User: How does an antibody grip a site where acidic side chains, exposed hydrophobic groups and open backbone lie close together? The target is a BrnT family toxin from Rhizobiaceae, and the binder is an Fv.

Target: MRIVFDEIKRRSNIQKHGYDFDLIEHSFFVAARIFEAKQGRKVAIGPIGPNLISVIFVPLGREGLSVLSMRRASKKERRAYGIV

Starting Fv: VH: EVKLVESGGGLVQPGGSRKLSCAASGFDFNFYVMAWVRQAPGKGPEWVAFIYRAVTIKYYADTVTGRFTISRENAKNTLYLEMSSLRSEDTAMYYCARRNVDKIKSRRLDYWGQGTSVTVSS VL: DVVMTQTPLSLPVSLGDQASISCRSSQSLPYYSSSNYIHWYLQKPGQSPKLLIYKASNRASGVPDRFSGSGSGTDFTLKISRVEAEDLGVYFCSQEYEGSLTFGGGTKLEIK

In silico complex, binder last:
């Protein structure tokens, strides 16, 4: 599985949210709770260190994904992760 | 030109403390993960720590966890390593390094400083 | 824990020789292309390490085409087609796995 991202979006995400897409490991997606979103996007919610993190991504076939956004999970997202 | 200049090394007694600094220039420091890597005489390099732009996101090698603290001042383009409870096995050349970023996620240290020597000896 | 094993530990050569250096990881990465995470560094005498080859086979900026890298899975190779005096030093491979960066113990390329 390949994790790809756009450099302009990576820098924007650092400035807006403080999170670097480079932080994301393959194991994050294995352990995450994954939800459908609009326009073919998906949301992965899972821990990175002490924080619960929300990652918006687009699948690229069976072999990869493109990261679009990364931030702390919202209250709603934390409930969705913890209810299970 | 990317430059990384370490300072603060020297001779320290076991159990002592030392703070290393790395002055960075020639790139936008704020958008790079920074690293400390050490190398004992005659040995391969050993990764010590990473720090992300968000200064609360840090990773340490098991050999230094609880004794070393990595930090950065983004406004000053400066990376730090605070070392405490120093042991003889911490004797090494300490390098500041920049982690490259690639759209296919990979993790390589594309620039290294010249290093600063720390010797822990009684 | 990942261990990177380099062979040989020392490689004596004459200038103009071909040299071949091996790096073996103790475990396969869970990614489809482990080569994306294997890098090579050269440390010349008295200097810090410098990136030489990244993603197993890509030369860093300014690295001559006599250097080439290959491999997959757990086995990777660095080759020098014609050794020059400036190529002497210690070569290290590296791999990152689960947030930890690991280096090999090194291969010293030296004159016979």
């Amino acid at each position: 599985m390949r994790i790809v991202f756009d450099e302009i979006k990576r820098r924007s995400n650092i400035q807006k949210h403080g999170y670097d897409f480079d932080l994301i490991e393959h194991s994050f997606f294995v352990a995450a709770r994954i939800f459908e979103a609009k326009q073919g996007r998906k949301v992965a919610i899972g821990p990175i260190g002490p924080n619960l993190i929300s990652v918006i991504f687009v699948p690229l076939g069976r072999e990869g994904l493109s990261v679009l956004s990364m931030r702390r999970a919202s209250k709603k997202e934390r409930r969705a992760y913890g209810i299970v | 030109e990317v430059k990384l200049v370490e300072s603060g090394g020297g001779l320290v007694q076991p159990g002592g403390s030392r703070k290393l600094s790395c002055a960075a220039s020639g790139f936008d420091f704020n958008f790079y993960v920074m690293a400390w890597v050490r190398q004992a005489p005659g040995k391969g390099p050993e990764w010590v720590a990473f720090i992300y732009r968000a200064v609360t996101i840090k990773y340490y090698a098991d050999t230094v966890t609880g004794r070393f603290t990595i930090s950065r001042e983004n406004a000053k383009n400066t990376l730090y390593l605070e070392m405490s409870s120093l042991r003889s096995e911490d004797t090494a050349m300490y390098y500041c390094a920049r982690r490259n970023v690639d759209k296919i996620k990979s993790r390589r240290l594309d620039y290294w400083g010249q290093g600063t020597s720390v010797t822990v000896s009684s | 824990d990942v261990v990177m094993t380099q062979t040989p530990l020392s490689l004596p050569v004459s200038l103009g020789d071909q040299a071949s250096i091996s790096c073996r990881s103790s475990q396969s990465l869970p990614y489809y292309s482990s080569s994306n995470y294997i890098h090579w560094y050269l440390q010349k005498p008295g200097q810090s390490p410098k990136l030489l080859i990244y993603k197993a086979s890509n030369r860093a900026s300014g690295v001559p085409d006599r250097f080439s890298g290959s491999g997959s899975g757990t086995d990777f190779t660095l080759k020098i087609s014609r050794v020059e005096a400036e190529d002497l030093g210690v070569y290290f491979c590296s791999q990152e796995y689960e947030g930890s960066l690991t280096f090999g113990g090194g291969t010293k390329l030296e004159i016979k």

Expert: It has to cover the greasy patches while giving polar groups partners to replace the water they lose. All structures and binding effects here come from computational prediction rather than laboratory measurement. Binder residues carry HC or LC for heavy or light chain, and unprefixed residues are the target's. Numbering is sequential along each chain, not an antibody scheme.

User: In CDR-H3, HC K105 pairs backbones with target I3, rests against D22, hydrogen-bonds to the I24 backbone and forms a salt bridge with E25. Does the Fv bind better with HC K105S?

Expert: No, it is predicted to bind about the same, so the starting design remains the reference, meaning the best so far. Serine keeps the I3 pairing and lies against F5, while HC V101 picks up D22 and HC R107 the I24 backbone. These neighbours may compensate for the missing lysine.

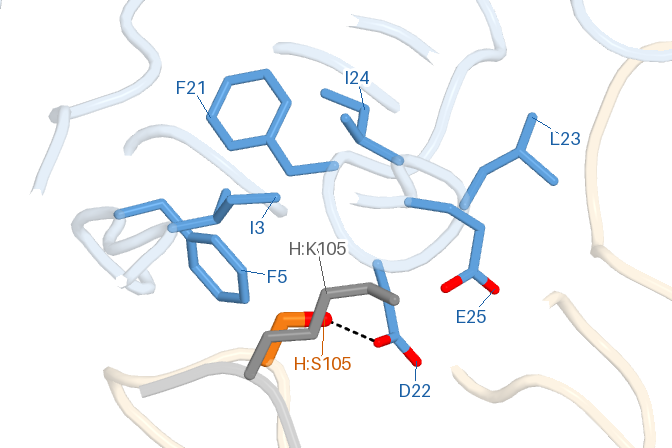
HC K105S near target I3, F5, D22, I24 and E25, with the old side chain gray, the new one orange and target residues blue. Throughout, dashed lines are the polar contacts of just the one model drawn; the text goes by what most predictions agree on, which may be fewer bonds.

User: HC T56, in CDR-H2, has no lasting target contact. What is the expected outcome of HC T56E?

Expert: Likely improved, and this mutant becomes the reference. Glutamate reaches P50 and hydrogen-bonds to N51. Elsewhere, HC V101 gains D22 and LC Y31 gains M1, while HC Y52 loses D20. The longer side chain probably engages a loop that threonine cannot reach.

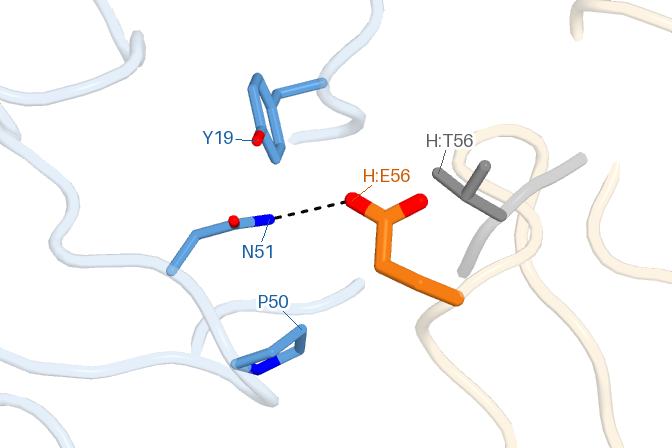
HC T56E with target Y19, P50 and N51.

User: LC Y31, in CDR-L1, now leans on M1. Would LC Y31V make the binder better?

Expert: Probably not; predicted binding looks unchanged, and tyrosine stays. Valine only grazes M1, suggesting that the ring's contact there is worth little.

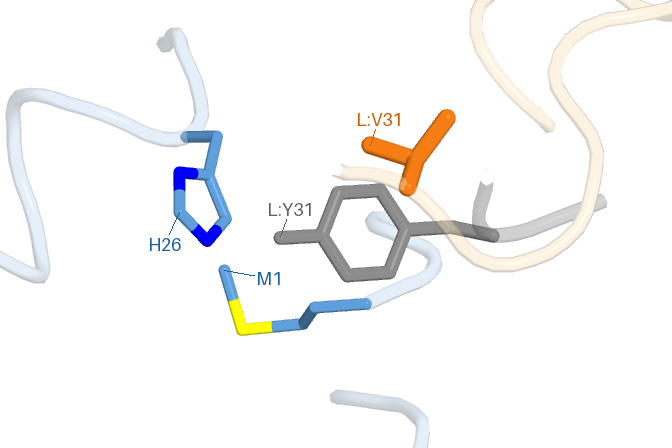
LC Y31V beside target M1 and H26.

User: HC I104, in CDR-H3, just brushes I3 and V4. Is binding better with HC I104T?

Expert: Yes, it is predicted to be better, and the mutation is kept. Threonine touches the same residues just as lightly. LC E98 gains contact with H26, while HC K105 loses its packing against D22 and LC Y31 leaves M1. The contacts don't clearly explain the gain, though a polar group may suit a position with so little packing.

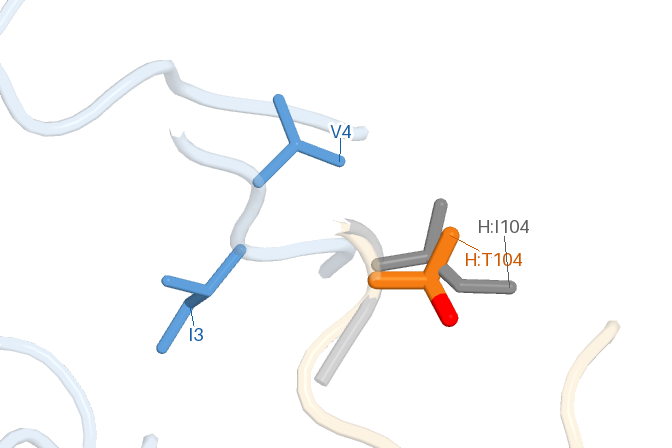
HC I104T alongside target I3 and V4.

User: HC Y52, in CDR-H2, lies against D22 and L23. What should I expect from HC Y52R?

Expert: Binding is likely to be severely impaired relative to the reference. No reliable bound arrangement emerges, so new contacts cannot be described. A flexible, charged chain may be a poor substitute for the flat ring, even beside an acid.

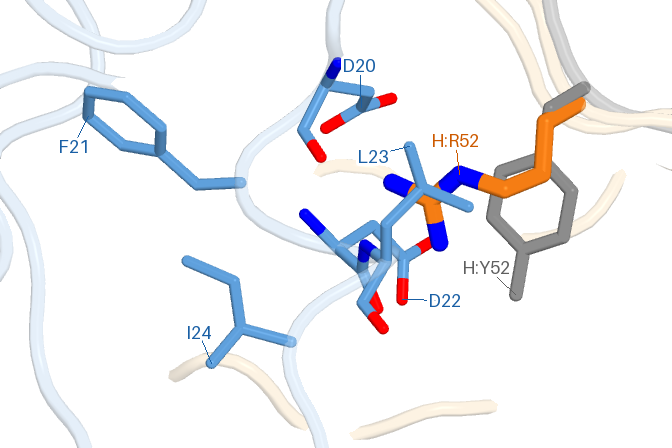
HC Y52R, laid onto the earlier design's pose, near target D22 and L23.

User: HC F31, in CDR-H1, covers R11, I14 and Q15, and its backbone hydrogen-bonds to R10. HC Y52 meets D22 and L23. LC Y32 bonds to the M1 backbone and touches R2, and LC Y97 rests on H26. Would HC F31T, HC Y52I, LC Y32L and LC Y97F together help?

Expert: Probably not; the prediction looks far worse, and none is kept. HC I52 holds only L23. HC T31 merely skims R10 and D20, LC L32 skims M1, R2 and H26, and LC F97 hardly reaches H26. Lost aromatic packing is a plausible cause, but no single mutation can be blamed.

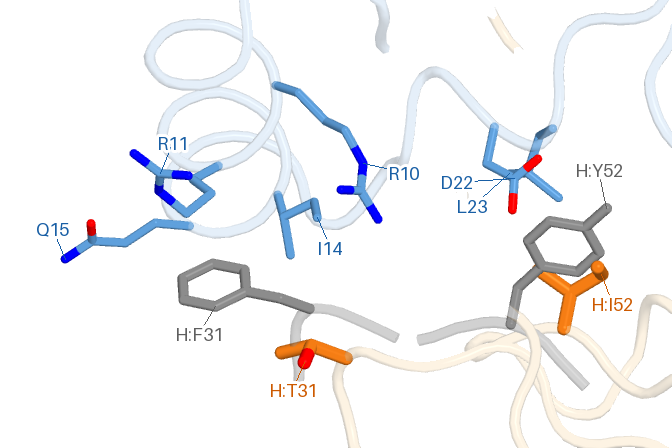
HC F31T and HC Y52I with target R10, R11, I14, Q15, D22 and L23.

User: LC G99, in CDR-L3, makes only faint contact with E25. Does the Fv bind better with LC G99R?

Expert: Yes, computed binding is better, making this the reference. Arginine lies along E25 and forms a salt bridge with it, and LC E96 no longer sits close to that like charge. HC V33 also gains D22, and LC Y31 gains H26. A positive charge probably eases the meeting of an acidic loop and an acidic patch.

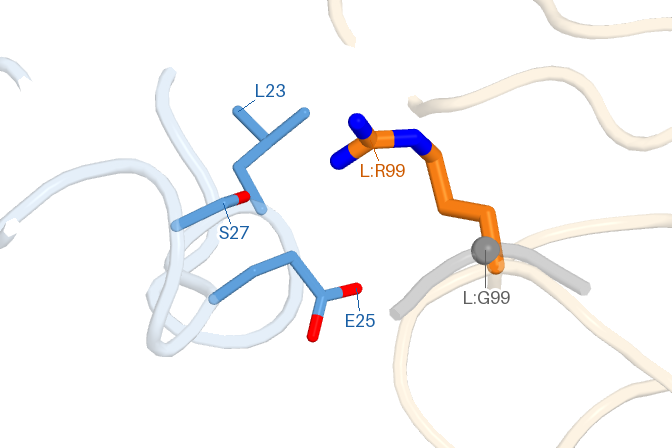
LC G99R with target L23, E25 and S27.

User: In the same loop, LC Y97 now only grazes H26. Give the expected outcome of LC Y97F alone.

Expert: Likely comparable to the reference, which stands. Phenylalanine grazes H26 too, so the hydroxyl seems dispensable.

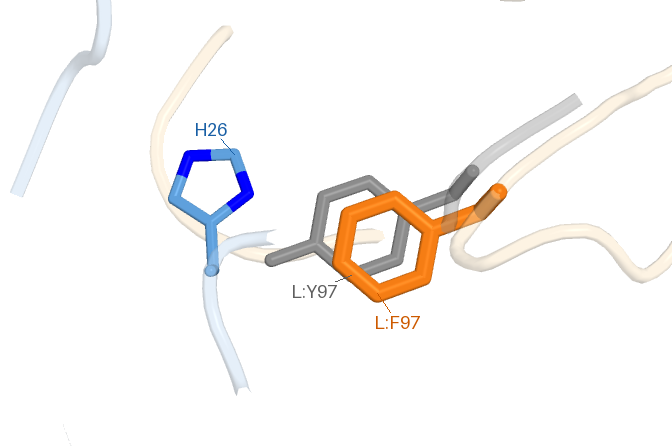
LC Y97F beside target H26.

User: HC Y32 lightly touches R11, and HC Y59 brushes I48 and G49. HC V101 sits against F5, R10 and D22, and LC Y32 against M1 and R2. Would combining HC Y32N, HC Y59R, HC V101L and LC Y32G improve the binder?

Expert: Probably not; it looks worse in the prediction and is set aside. HC N32, HC R59 and LC G32 make no stable contact, and HC L101 keeps F5 and D22 but loses R10. HC A54 leaves Y19, and HC E56 leaves P50 and N51. HC K105 gains contacts with F21 and I24, and HC R107 with I24, apparently too little to compensate. The mutations' individual effects cannot be separated.

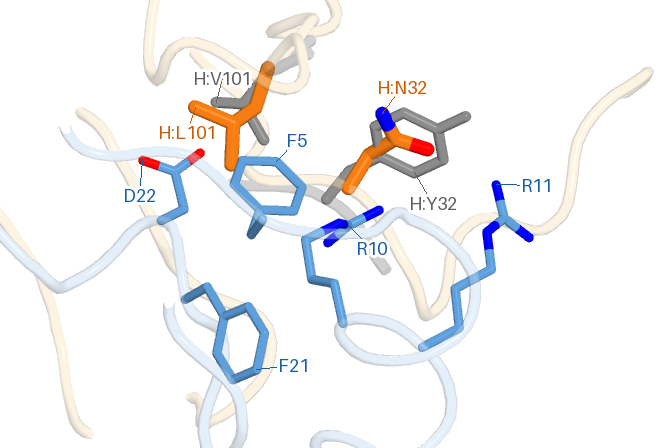
HC V101L and HC Y32N among target F5, R10, R11, F21 and D22.

User: HC Y59 brushes I48 and G49, HC R99 forms a salt bridge with D22, HC K103 pairs backbones with F5, and HC T104 skims I3 and V4. Is binding better with HC Y59E, HC R99Y, HC K103R and HC T104L?

Expert: No, it is predicted to be far worse, so the reference holds. The mutant cannot be placed on the target with confidence. Removing a charge partner of D22 is a reasonable suspect, but that change is not isolated.

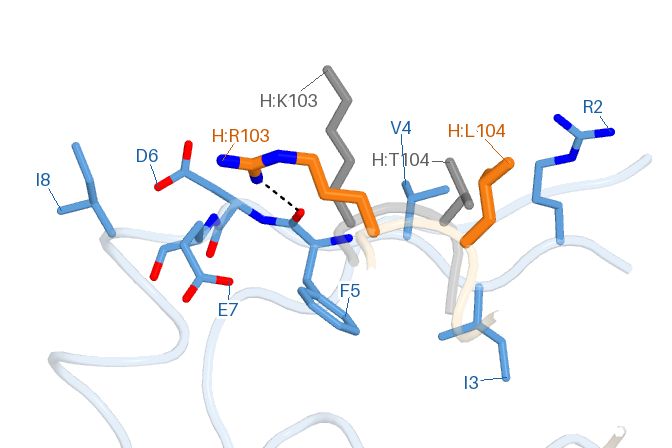
HC K103R and HC T104L along target R2 through I8.

User: HC K105 currently contacts I3 and F5 and hydrogen-bonds to the backbones of D22 and I24. What is expected of HC K105G?

Expert: Likely impaired binding, so lysine stays. Glycine scarcely touches I3, HC V33 loses D22, and HC F31 loses Q15 and trades its R10 hydrogen bond for packing. HC R107 picks up the I24 backbone. Since serine is tolerated in the starting design, the trouble may be glycine's flexibility or lack of any side chain, more than the lost charge.

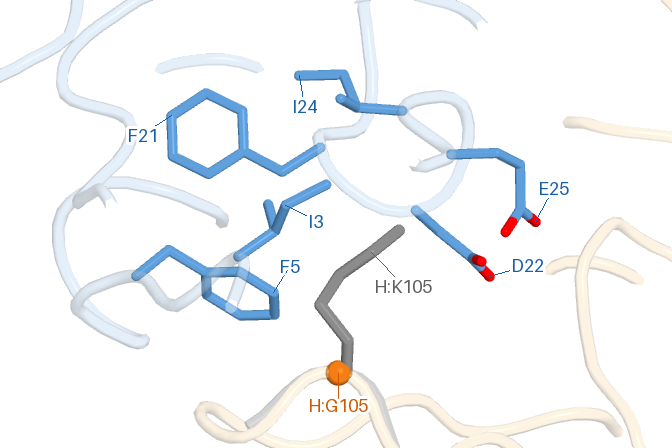
HC K105G with target I3, F5, D22, I24 and E25.

User: HC K103 meets F5 backbone to backbone. Would HC K103S make the binder better?

Expert: Probably not; modelled binding looks unchanged, and the reference stays. Serine makes the same hydrogen bond, which presumably has no need of lysine's long side chain.

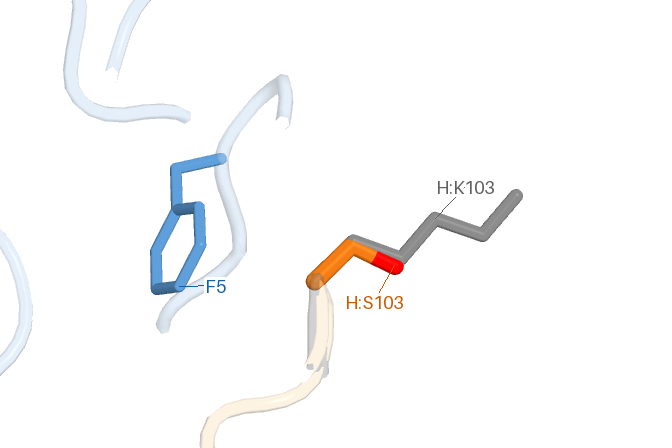
HC K103S beside target F5.

User: Nearby, HC V101 nestles against F5, R10 and D22. Does HC V101I improve binding?

Expert: No, the prediction is about the same, so it is not adopted here. Isoleucine touches the same residues, and its extra carbon seems to fit without adding much.

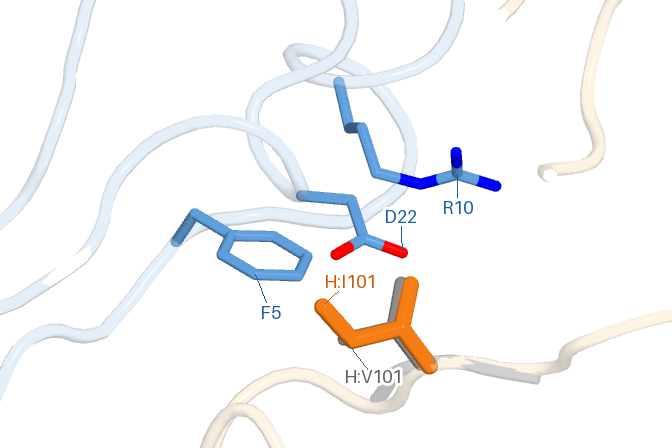
HC V101I among target F5, R10 and D22.

User: HC Y52 still rests on D22 and L23. What is the expected outcome of HC Y52L?

Expert: Likely much weaker binding than the reference. Leucine retains L23 but not D22. HC V33 also loses D22, and HC F31 loses Q15 and its R10 hydrogen bond, although LC Y37 gains a bond to H26. Hydrophobicity alone apparently cannot replace tyrosine.

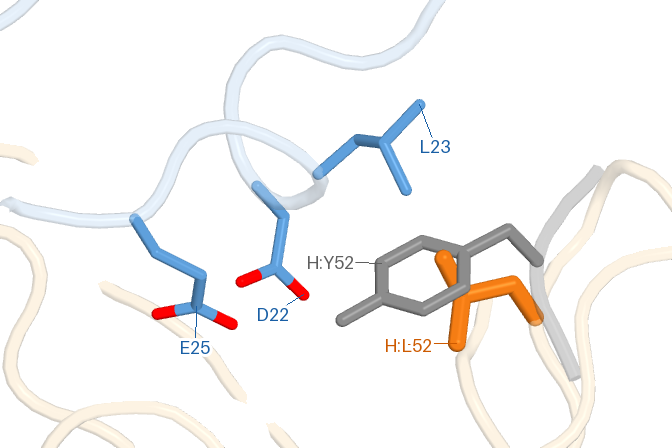
HC Y52L with target D22, L23 and E25.

User: HC V33, in CDR-H1, presses on D22. HC V101 contacts F5, R10 and D22, HC K103 pairs with the F5 backbone, and LC N36 has no persistent contact. Would HC V33T, HC V101I, HC K103S and LC N36S make a better binder?

Expert: Probably, yes; predicted binding improves, and all four enter the reference. HC T33 hydrogen-bonds to D22, HC I101 and HC S103 preserve the earlier contacts, and LC S36 stays unengaged. HC R107 bonds to the I24 backbone, LC Y31 pairs backbones with M1, and LC Y32 reaches H26, while HC K105 lets go of F5 and I24. Threonine offers the acid a hydroxyl within a valine-like shape. That is a tempting explanation, since the other HC mutations are neutral alone, but LC N36S or a combined effect could also be responsible.

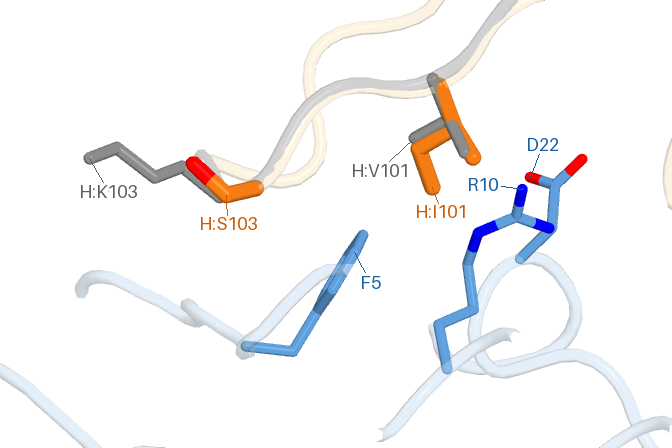
HC V101I and HC K103S with target F5, R10 and D22.

User: With HC Y52 again lying against D22 and L23, does the Fv bind better with HC Y52M?

Expert: No, computed binding is far worse, and tyrosine remains. Methionine touches both residues, yet HC A54 loses Y19 and HC E56 loses P50 and N51. HC R53 gains I14, and HC K105 regains F5 and I24. Given the arginine and leucine results, tyrosine's rigid ring or its hydroxyl may help seat the surrounding loops.

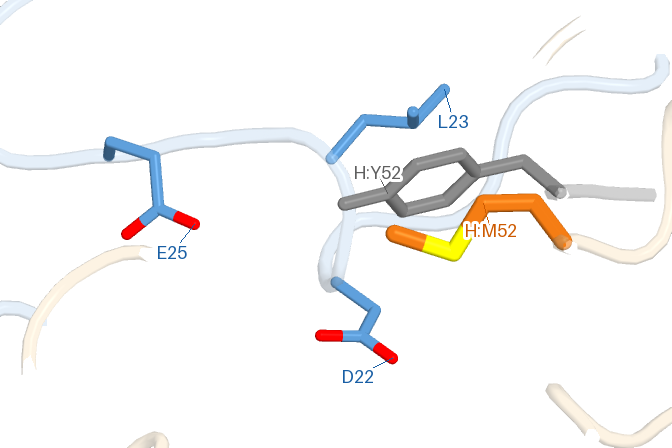
HC Y52M near target D22, L23 and E25.

User: HC S103 holds the backbone pairing with F5. What is expected of HC S103T?

Expert: Likely comparable to the reference, so serine stays. Threonine keeps the pairing and adds packing against F5 and E7, while LC Y31 and LC Y32 lose their M1 contacts. The gains and losses may cancel.

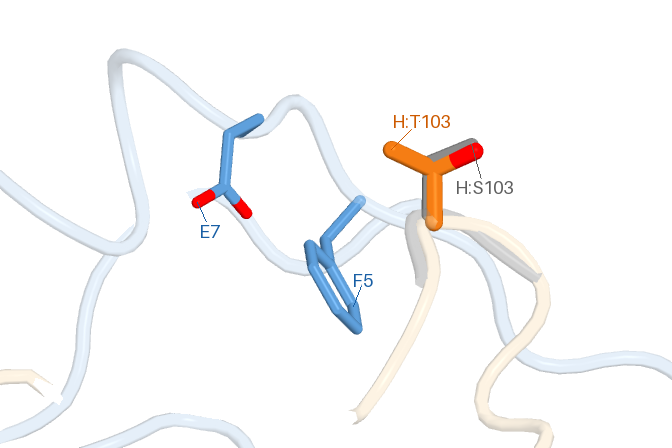
HC S103T beside target F5 and E7.

User: Which design is best overall?

Expert: The one carrying HC V33T, HC T56E, HC V101I, HC K103S, HC I104T, LC N36S and LC G99R. It is predicted to bind far better than the start, with a confidently modelled interface.

Final Fv: VH: EVKLVESGGGLVQPGGSRKLSCAASGFDFNFYTMAWVRQAPGKGPEWVAFIYRAVEIKYYADTVTGRFTISRENAKNTLYLEMSSLRSEDTAMYYCARRNIDSTKSRRLDYWGQGTSVTVSS VL: DVVMTQTPLSLPVSLGDQASISCRSSQSLPYYSSSSYIHWYLQKPGQSPKLLIYKASNRASGVPDRFSGSGSGTDFTLKISRVEAEDLGVYFCSQEYERSLTFGGGTKLEIK

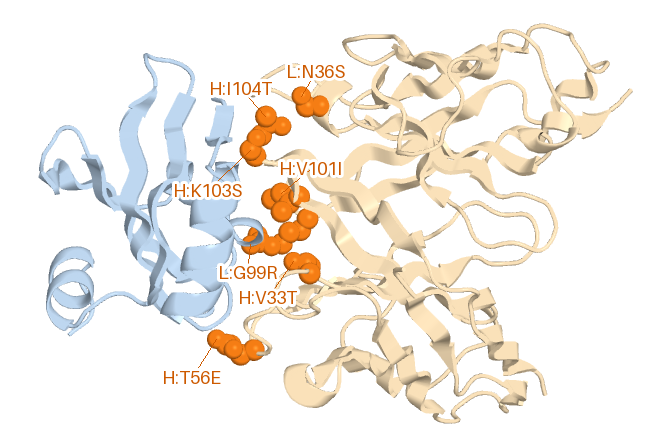
The final complex, with the target pale blue, the binder pale orange and side chains that differ from the start as orange spheres.

User: What does this target want from a binder?

Expert: The predictions favor positive charges and hydrogen-bond donors around its acids. HC T33, HC R99 and HC R107 serve D22, while HC K105 and HC R107 form salt bridges with E25. In the final model, LC R99 lies against E25 and bonds to the L23 backbone.

For packing, they favor tyrosine at HC 52 above all. The interface also places HC F31 on the helix around I14, HC I57 on Y19, L23 and I48, valine or isoleucine at HC 101 against F5, and LC aromatics near M1 and H26. Among polar residues, glutamate at HC 56 reaches N51, LC E98 bonds to S27, and threonine is preferred to isoleucine at HC 104. HC 103 pairs with F5 through its backbone and accepts lysine, serine or threonine.

The predictions argue against arginine or nonaromatic hydrophobes at HC 52, and against glycine at HC 105. Less certainly, because the evidence comes from combined mutations, they disfavor removing HC R99 or stripping several interface aromatics at once.